The target is a DUF6292 family protein from Streptomycetaceae.

Target sequence: MERLPHEPYINAVISAITAAGHSVGPDTFTQYATHDGEVTLLEAFLDLGGDPHGATSGPGRAGLVWCQTTGWLRGAYYGRGQLGSLDDVFAGHCVLPTPASVAASVREPGGRPRTAAEDTAPAQGPLPTEITAALDQGDMTEDLAARLAAYWPQPH

Starting binder sequence: DFVDFMIEVLEKLIEGADPEKKKKLRAKLRAFRRYLEKEGEPDEDEFEIIVRNFAESAGIPEEEVEAILEVIREEYRRRR

Predicted starting complex, target first:
């Protein structure tokens, strides 16, 4: 079954968010695309509908954005693809925050100092084909690839 | 055609921003582009709000924003 390289990770993040009691809305997407013919991104957008604790400022809906070059960003979400100003979710350098770390960030009020996330441990063993393909195209680092692989089922 | 115009307007706003802001502004644009593919074009009022939001985030002076909005209004008038 063909999956995007980061899809298992993003699904694990969504699961952690929903397990923590927050909703994920219909504008949510995961995408692997080349933009403007030059920039290829592994990306996701999580629509955090209706959660008053998910906004970066004031009451309302929030959005979480991830790609391999920015990490996790959070902003107010006005629906219809419209985000307010985006802020880094985590302070410090983390290659791939654990799903639990991302879910915990949803509960935190906006405007407070950001904390460091727990980083996903890199997988041992062979990488899934989908991740190897993205590596061969130069679309992610080896370090990110190994950490994304941790969310894939072990091959037999 | 008109989608290309809207994207070009927003990309020009992003080009004018400080380099450190561009990554976040591009993330906002990608969310908008994805939604636009699914739901169709915003009306004039919605697009002006979107432009003001991007311009604010990009630090574009208000006088420059108003000039851009006038170009947008003229384009919408042309298409009615």
């Amino acid at each position: 079954m063909e999956r995007l390289p980061h899809e298992p990770y993003i699904n694990a993040v969504i699961s952690a968010i929903t397990a923590a009691g927050h909703s994920v809305g219909p504008d949510t997407f995961t995408q692997y695309a080349t933009h403007d013919g030059e920039v290829t991104l592994l990306e996701a957008f999580l629509d955090l509908g209706g959660d008053p604790h998910g906004a970066t400022s004031g009451p309302g809906r929030a959005g979480l954005v991830w790609c391999q070059t920015t990490g996790w960003l959070r902003g107010a979400y006005y629906g219809r693809g419209q985000l307010g100003s985006l802020d880094d979710v985590f302070a410090g350098h983390c290659v791939l925050p654990t799903p639990a770390s991302v879910a915990a960030s949803v509960r935190e009020p906006g405007g407070r100092p950001r904390t460091a996330a727990e980083d996903t441990a890199p997988a041992q063993g062979p990488l899934p084909t989908e991740i190897t393909a993205a590596l061969d195209q130069g679309d992610m680092t080896e370090d990110l690839a190994a950490r994304l692989a941790a969310y894939w089922p072990q091959p037999h | 055609d008109f989608v290309d115009f809207m994207i070009e307007v927003l990309e020009k706003l992003i080009e004018g921003a400080d380099p450190e802001k561009k990554k976040k502004l591009r993330a906002k644009l990608r969310a908008f582009r994805r939604y636009l593919e699914k739901e169709g074009e915003p009306d004039e009022d919605e697009f002006e709000i979107i432009v003001r939001n991007f311009a604010e985030s990009a630090g574009i002076p208000e006088e420059e924003v108003e000039a851009i909005l006038e170009v947008i209004r003229e384009e919408y008038r042309r298409r009615r």

Every structure and outcome here comes from prediction, and no affinity has been measured.

Problem: How does the starting binder respond to Tyr35Ala + Ile49Leu + Ser57Thr?

Solution: The mutant ranks worse, and the model cannot place it reliably. In the starting binder, Tyr35 on helix 2 rests against the target's Asp27, Arg80 and Gly81. On helix 3, Ile49 grazes the target's Gln82 and Ser57 hydrogen-bonds to its Ser85. Losing the aromatic ring may matter, but the swaps cannot be judged separately.

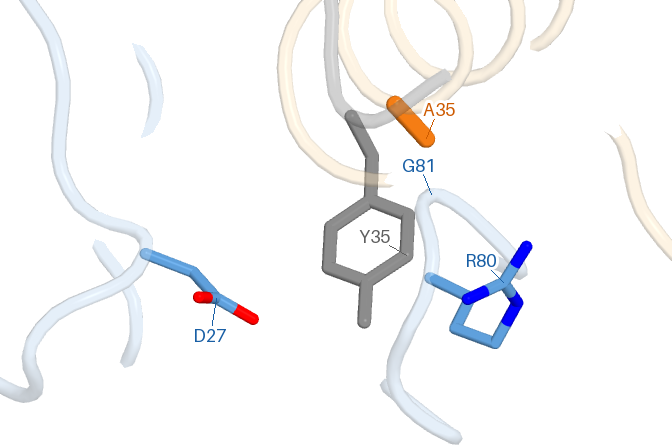
Tyr35Ala near Asp27, Arg80 and Gly81, with the old side chain gray, the new one orange and target residues blue. In every panel, a dashed line is a polar contact in that particular model; some don't hold up in repeat predictions, and the text doesn't count them.

Problem: What does Arg34His + Tyr35His + Glu46Ala do?

Solution: Computed binding goes down sharply, leaving no dependable pose. Arg34, on helix 2, had lain against the target's Phe29 and hydrogen-bonded to its Gln31. Glu46, on helix 3, had formed a salt bridge with the target's Arg80, which alanine cannot do. Any of the swaps could contribute.

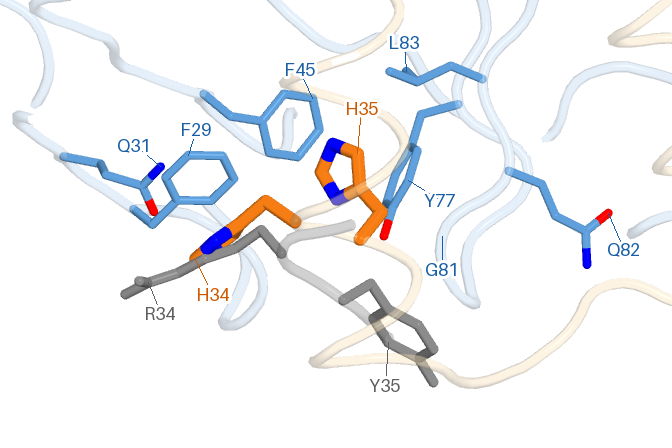
Tyr35His and Arg34His, with the target's Phe29, Gln31, Phe45 and Gly81.

Problem: How does Lys28Arg + Tyr35Leu + Glu46Leu compare with the start?

Solution: It is predicted to bind far worse, and its placement is uncertain. Lys28, on helix 2, had packed along the target's Leu83, Gly84 and Leu86. Arginine keeps that residue's charge, whereas the leucines remove polar groups beside the target's Arg80, perhaps the costlier change.

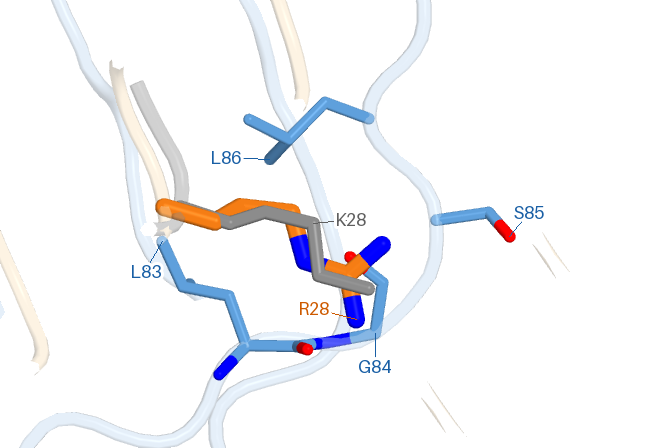
Lys28Arg laid onto the earlier design's pose, beside the target's Leu83, Gly84, Ser85 and Leu86.

Problem: What follows from Lys23Asn + Arg30Tyr + Arg33His, all on helix 2?

Solution: These swaps are predicted to impair binding severely, and no trustworthy pose emerges. In the start, Lys23 hydrogen-bonds to the backbone of the target's Thr69, while Arg30 and Arg33 form salt bridges with its Glu43 and Asp36. Removing so much positive charge plausibly suits this acidic patch poorly.

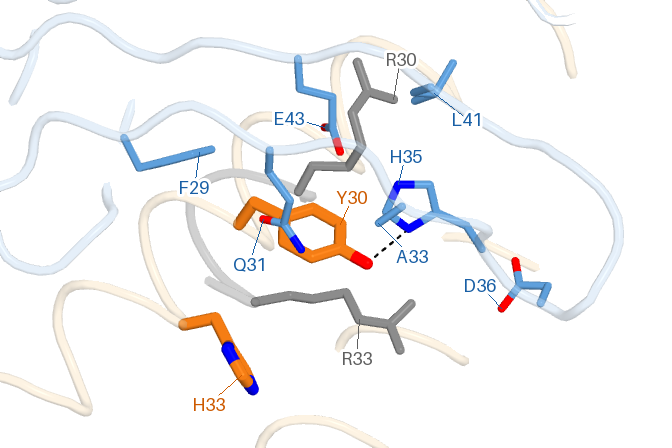
Arg30Tyr and Arg33His, with the target's His35, Asp36, Leu41 and Glu43.

Problem: Does Asp45Glu, on helix 3, make a difference?

Solution: The ranking hardly moves. Neither acid keeps a steady contact with the target. The binder's Lys23 loses its hydrogen bond to the target's Thr69, which suggests that bond is dispensable. The starting binder remains the current lead.

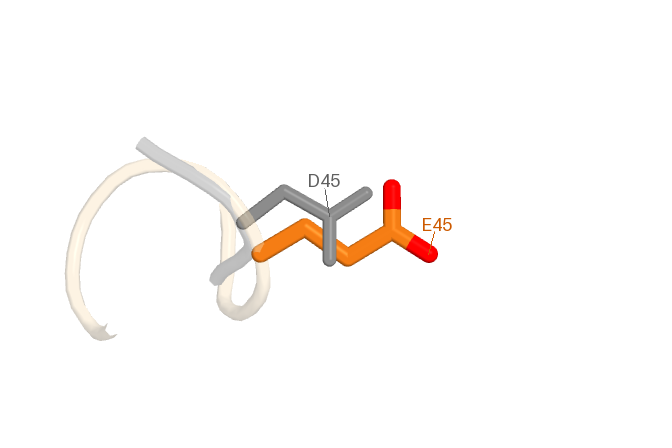
Asp45Glu, with no target residue close enough to be drawn.

Problem: What happens with Arg34His alone?

Solution: It ranks better and becomes the current lead. Histidine keeps the packing on the target's Phe29, although this model lacks both the hydrogen bond to the target's Gln31 and the one from the binder's Lys23. A compact ring may sit well against phenylalanine, but the contacts do not account for the gain.

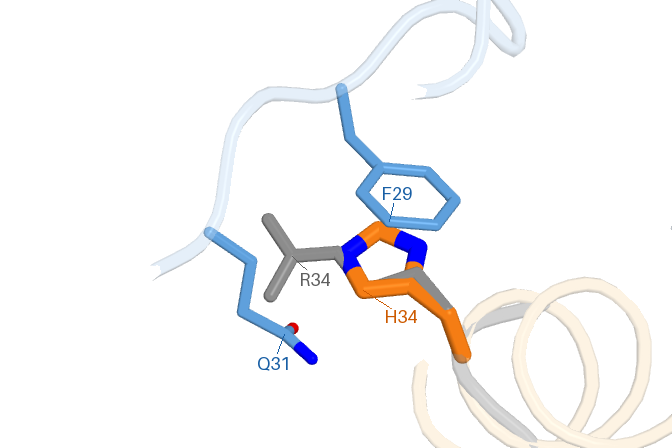
Arg34His beside the target's Phe29 and Gln31.

Problem: Where does Glu11Met, on helix 1, leave the current lead?

Solution: Computed binding stays about level, and the swap is not kept. Glu11 sat near the target's Asp36, a like charge, whereas neutral methionine packs against it. Any repulsion there seems to have cost little.

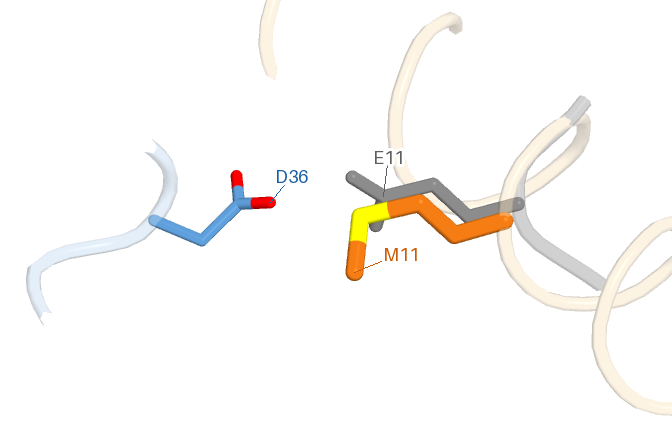
Glu11Met next to the target's Asp36.

Problem: How does Glu11Trp + Ala27Thr + Ala31Asp fare?

Solution: By the model, this mutant is far less likely to bind, and it finds no convincing pose. Both alanines lie on helix 2, Ala27 brushing the target's Val65, Leu73 and Leu86, and Ala31 its Phe29, Gly81 and Leu83. Burying a charged aspartate in such greasy surroundings is a likely penalty, though threonine or the bulky tryptophan could share the blame.

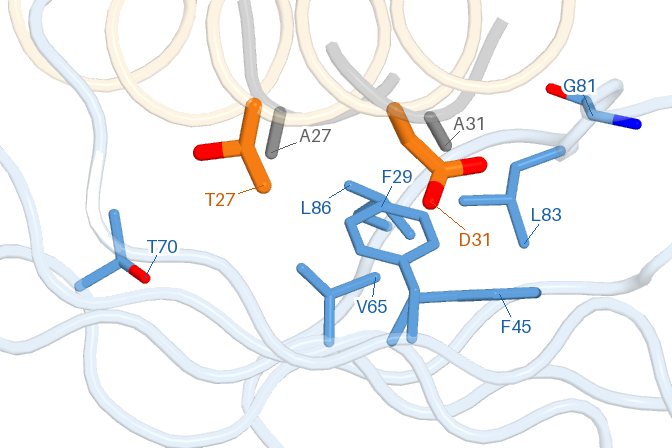
Ala31Asp and Ala27Thr, with the target's Phe29, Phe45, Val65, Leu83 and Leu86.

Problem: What is the effect of Tyr35Gln + Glu46Tyr + Ile50Leu?

Solution: The mutant ranks worse, despite new hydrogen bonds from Gln35 and Tyr46 to the backbone of the target's Asp27 and Arg80, respectively. Gone are the salt bridge to Arg80 and the bond from the binder's Ser57 to the target's Ser85. Leu50, on helix 3, only skims the target's Gln82, where isoleucine had packed. The new bonds apparently do not repay these losses.

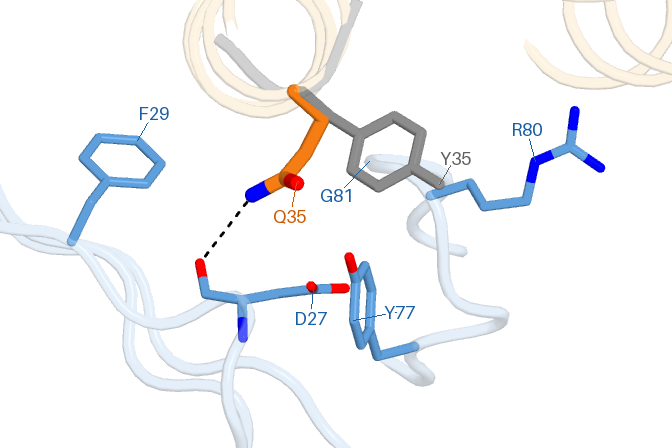
Tyr35Gln, with the target's Asp27, Phe29, Tyr77, Arg80 and Gly81.

Problem: What does the model make of Ala31Val?

Solution: Computed binding goes up, and the swap joins Arg34His in the current lead. Where alanine made only glancing contact, valine packs against the target's Phe29, Phe45, Val65, Gly81 and Leu83. Its extra methyl groups probably fill a hydrophobic hollow, which also fits the poor showing of the mutant carrying aspartate here.

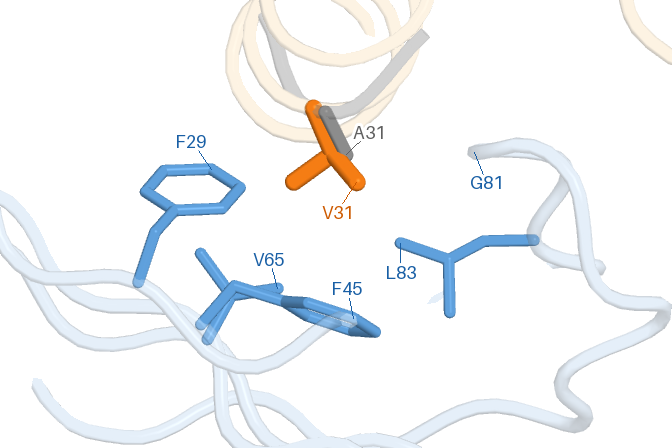
Ala31Val among the target's Phe29, Phe45, Val65, Gly81 and Leu83.

Problem: How does the current lead respond to Glu46Pro?

Solution: It is predicted to bind worse. The salt bridge to the target's Arg80 gives way to faint contact with Arg80 and Gln82, and proline may also strain helix 3. Elsewhere the binder's Arg33 gains a salt bridge to the target's Asp36, evidently too little to compensate.

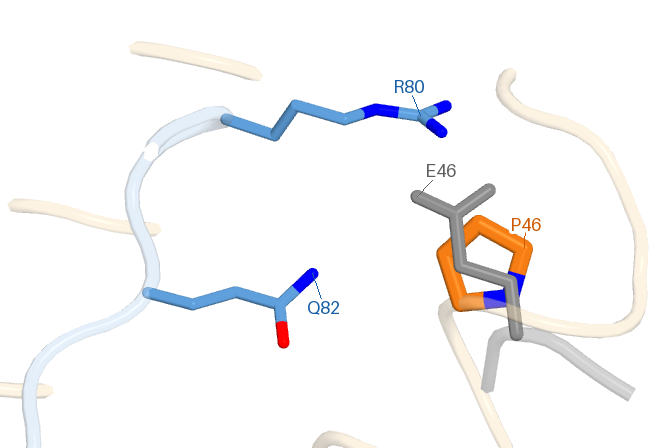
Glu46Pro near the target's Arg80 and Gln82.

Problem: What comes of His34Val?

Solution: Predicted binding is essentially unchanged, so histidine stays. In the current lead's model, His34 both packs on the target's Phe29 and hydrogen-bonds to its Gln31, while valine keeps only the packing. Neither the ring nor that bond therefore seems essential.

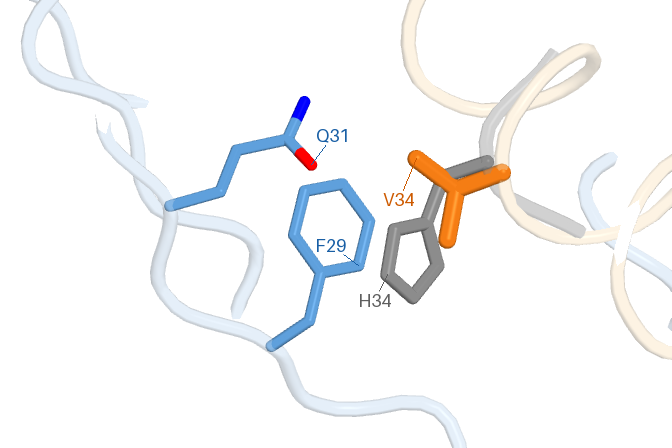
His34Val beside the target's Phe29 and Gln31.

Problem: How does Phe32Leu + Leu36Val + Asn53Glu rank?

Solution: It ranks better, and all three swaps enter the current lead. On helix 2, Leu32 keeps phenylalanine's backbone hydrogen bond to the target's Gly81, and position 36 still has no lasting target contact. On helix 3, position 53 shifts its light touch from the target's Tyr78, Leu83 and Gly84 to Leu83, Gly84 and Ser85. These contacts do not explain the gain, and no single swap can claim it.

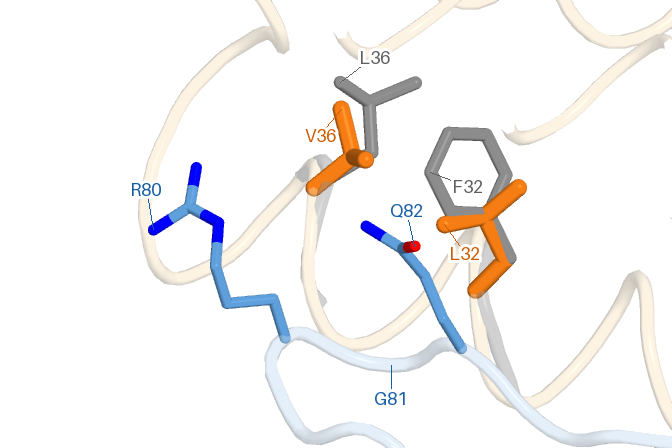
Phe32Leu and Leu36Val, with the target's Arg80, Gly81 and Gln82.

Problem: What does Ala27Val + Val31Pro + Glu46Thr do?

Solution: Computed binding goes down. Val27 packs more fully on the target's Val65, Leu73 and Leu86, but Pro31 loses valine's contact with Phe29 and Val65 and may bend helix 2. Thr46 gives up both the salt bridge to the target's Arg80 and a hydrogen bond to its Gln82. The binder's Tyr35 and Ser57 lose hydrogen bonds too, so any benefit from Val27 would be masked.

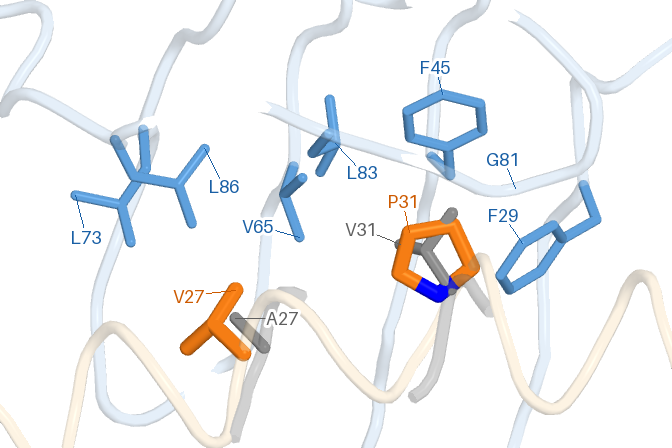
Val31Pro and Ala27Val, with the target's Phe29, Phe45, Val65, Leu73 and Leu86.

Problem: What does Glu46Pro do in the present background?

Solution: The mutant ranks far worse. Glutamate had engaged the target's Arg80 and Gln82, whereas proline holds no steady contact, and the binder's Tyr35 slips off the target's Asp27. Lost charge pairing and a disturbed helix could both be responsible.

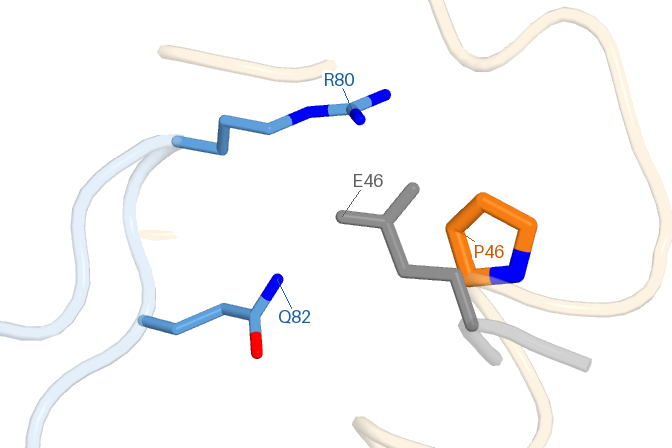
Glu46Pro, with the target's Arg80 and Gln82.

Problem: What happens with Tyr35His alone?

Solution: The ranking is about the same, and tyrosine stays. Histidine still packs on the target's Arg80 and Gly81, but loses the contact with Asp27 and the hydrogen bond to Arg80. A smaller ring seems sufficient. This casts suspicion on Glu46Ala in the earlier Arg34His + Tyr35His + Glu46Ala mutant, although the backgrounds differ.

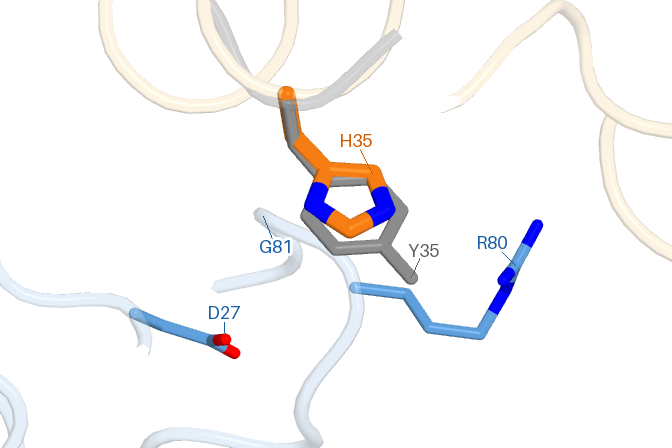
Tyr35His near the target's Asp27, Arg80 and Gly81.

The best design overall carries Ala31Val + Phe32Leu + Arg34His + Leu36Val + Asn53Glu. It ranks far better than the start, and its interface is predicted with confidence.

Final binder sequence: DFVDFMIEVLEKLIEGADPEKKKKLRAKLRVLRHYVEKEGEPDEDEFEIIVREFAESAGIPEEEVEAILEVIREEYRRRR

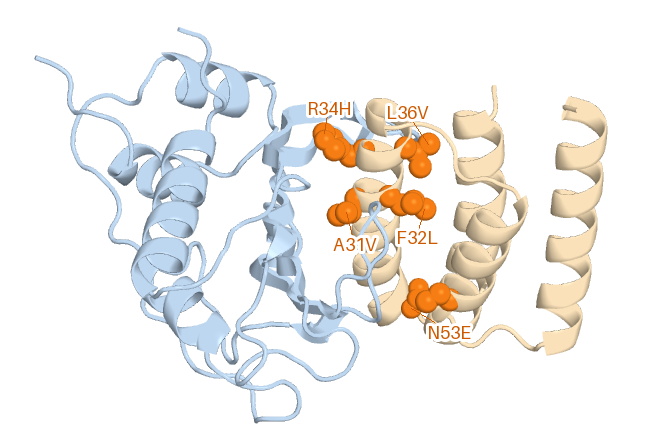
The whole final complex, with the target pale blue, the binder pale orange and the side chains that differ from the start as orange spheres.

The predictions favor a binder whose helix 2 sets a small hydrophobic side chain, valine at position 31, among the target's Phe29, Phe45, Val65 and Leu83. Next to it, they prefer histidine or valine to arginine at binder position 34, against Phe29, and accept tyrosine or histidine at position 35, against Arg80 and Gly81. On helix 3 they favor glutamate at position 46, paired with the target's Arg80, since every mutant replacing it ranks worse.

The modelled interface also keeps the binder's Lys24 and Arg30 paired with the target's Asp88 and Glu43, Lys28 along Leu83 and Leu86, the backbone of Leu32 bonded to Gly81, Ile50 on Gln82 and Ser57 bonded to Ser85, though none is tested alone. The predictions argue against proline at position 46 and, on evidence from combined swaps only, against aspartate or proline at 31 and stripping the positive charges from 30 and 33.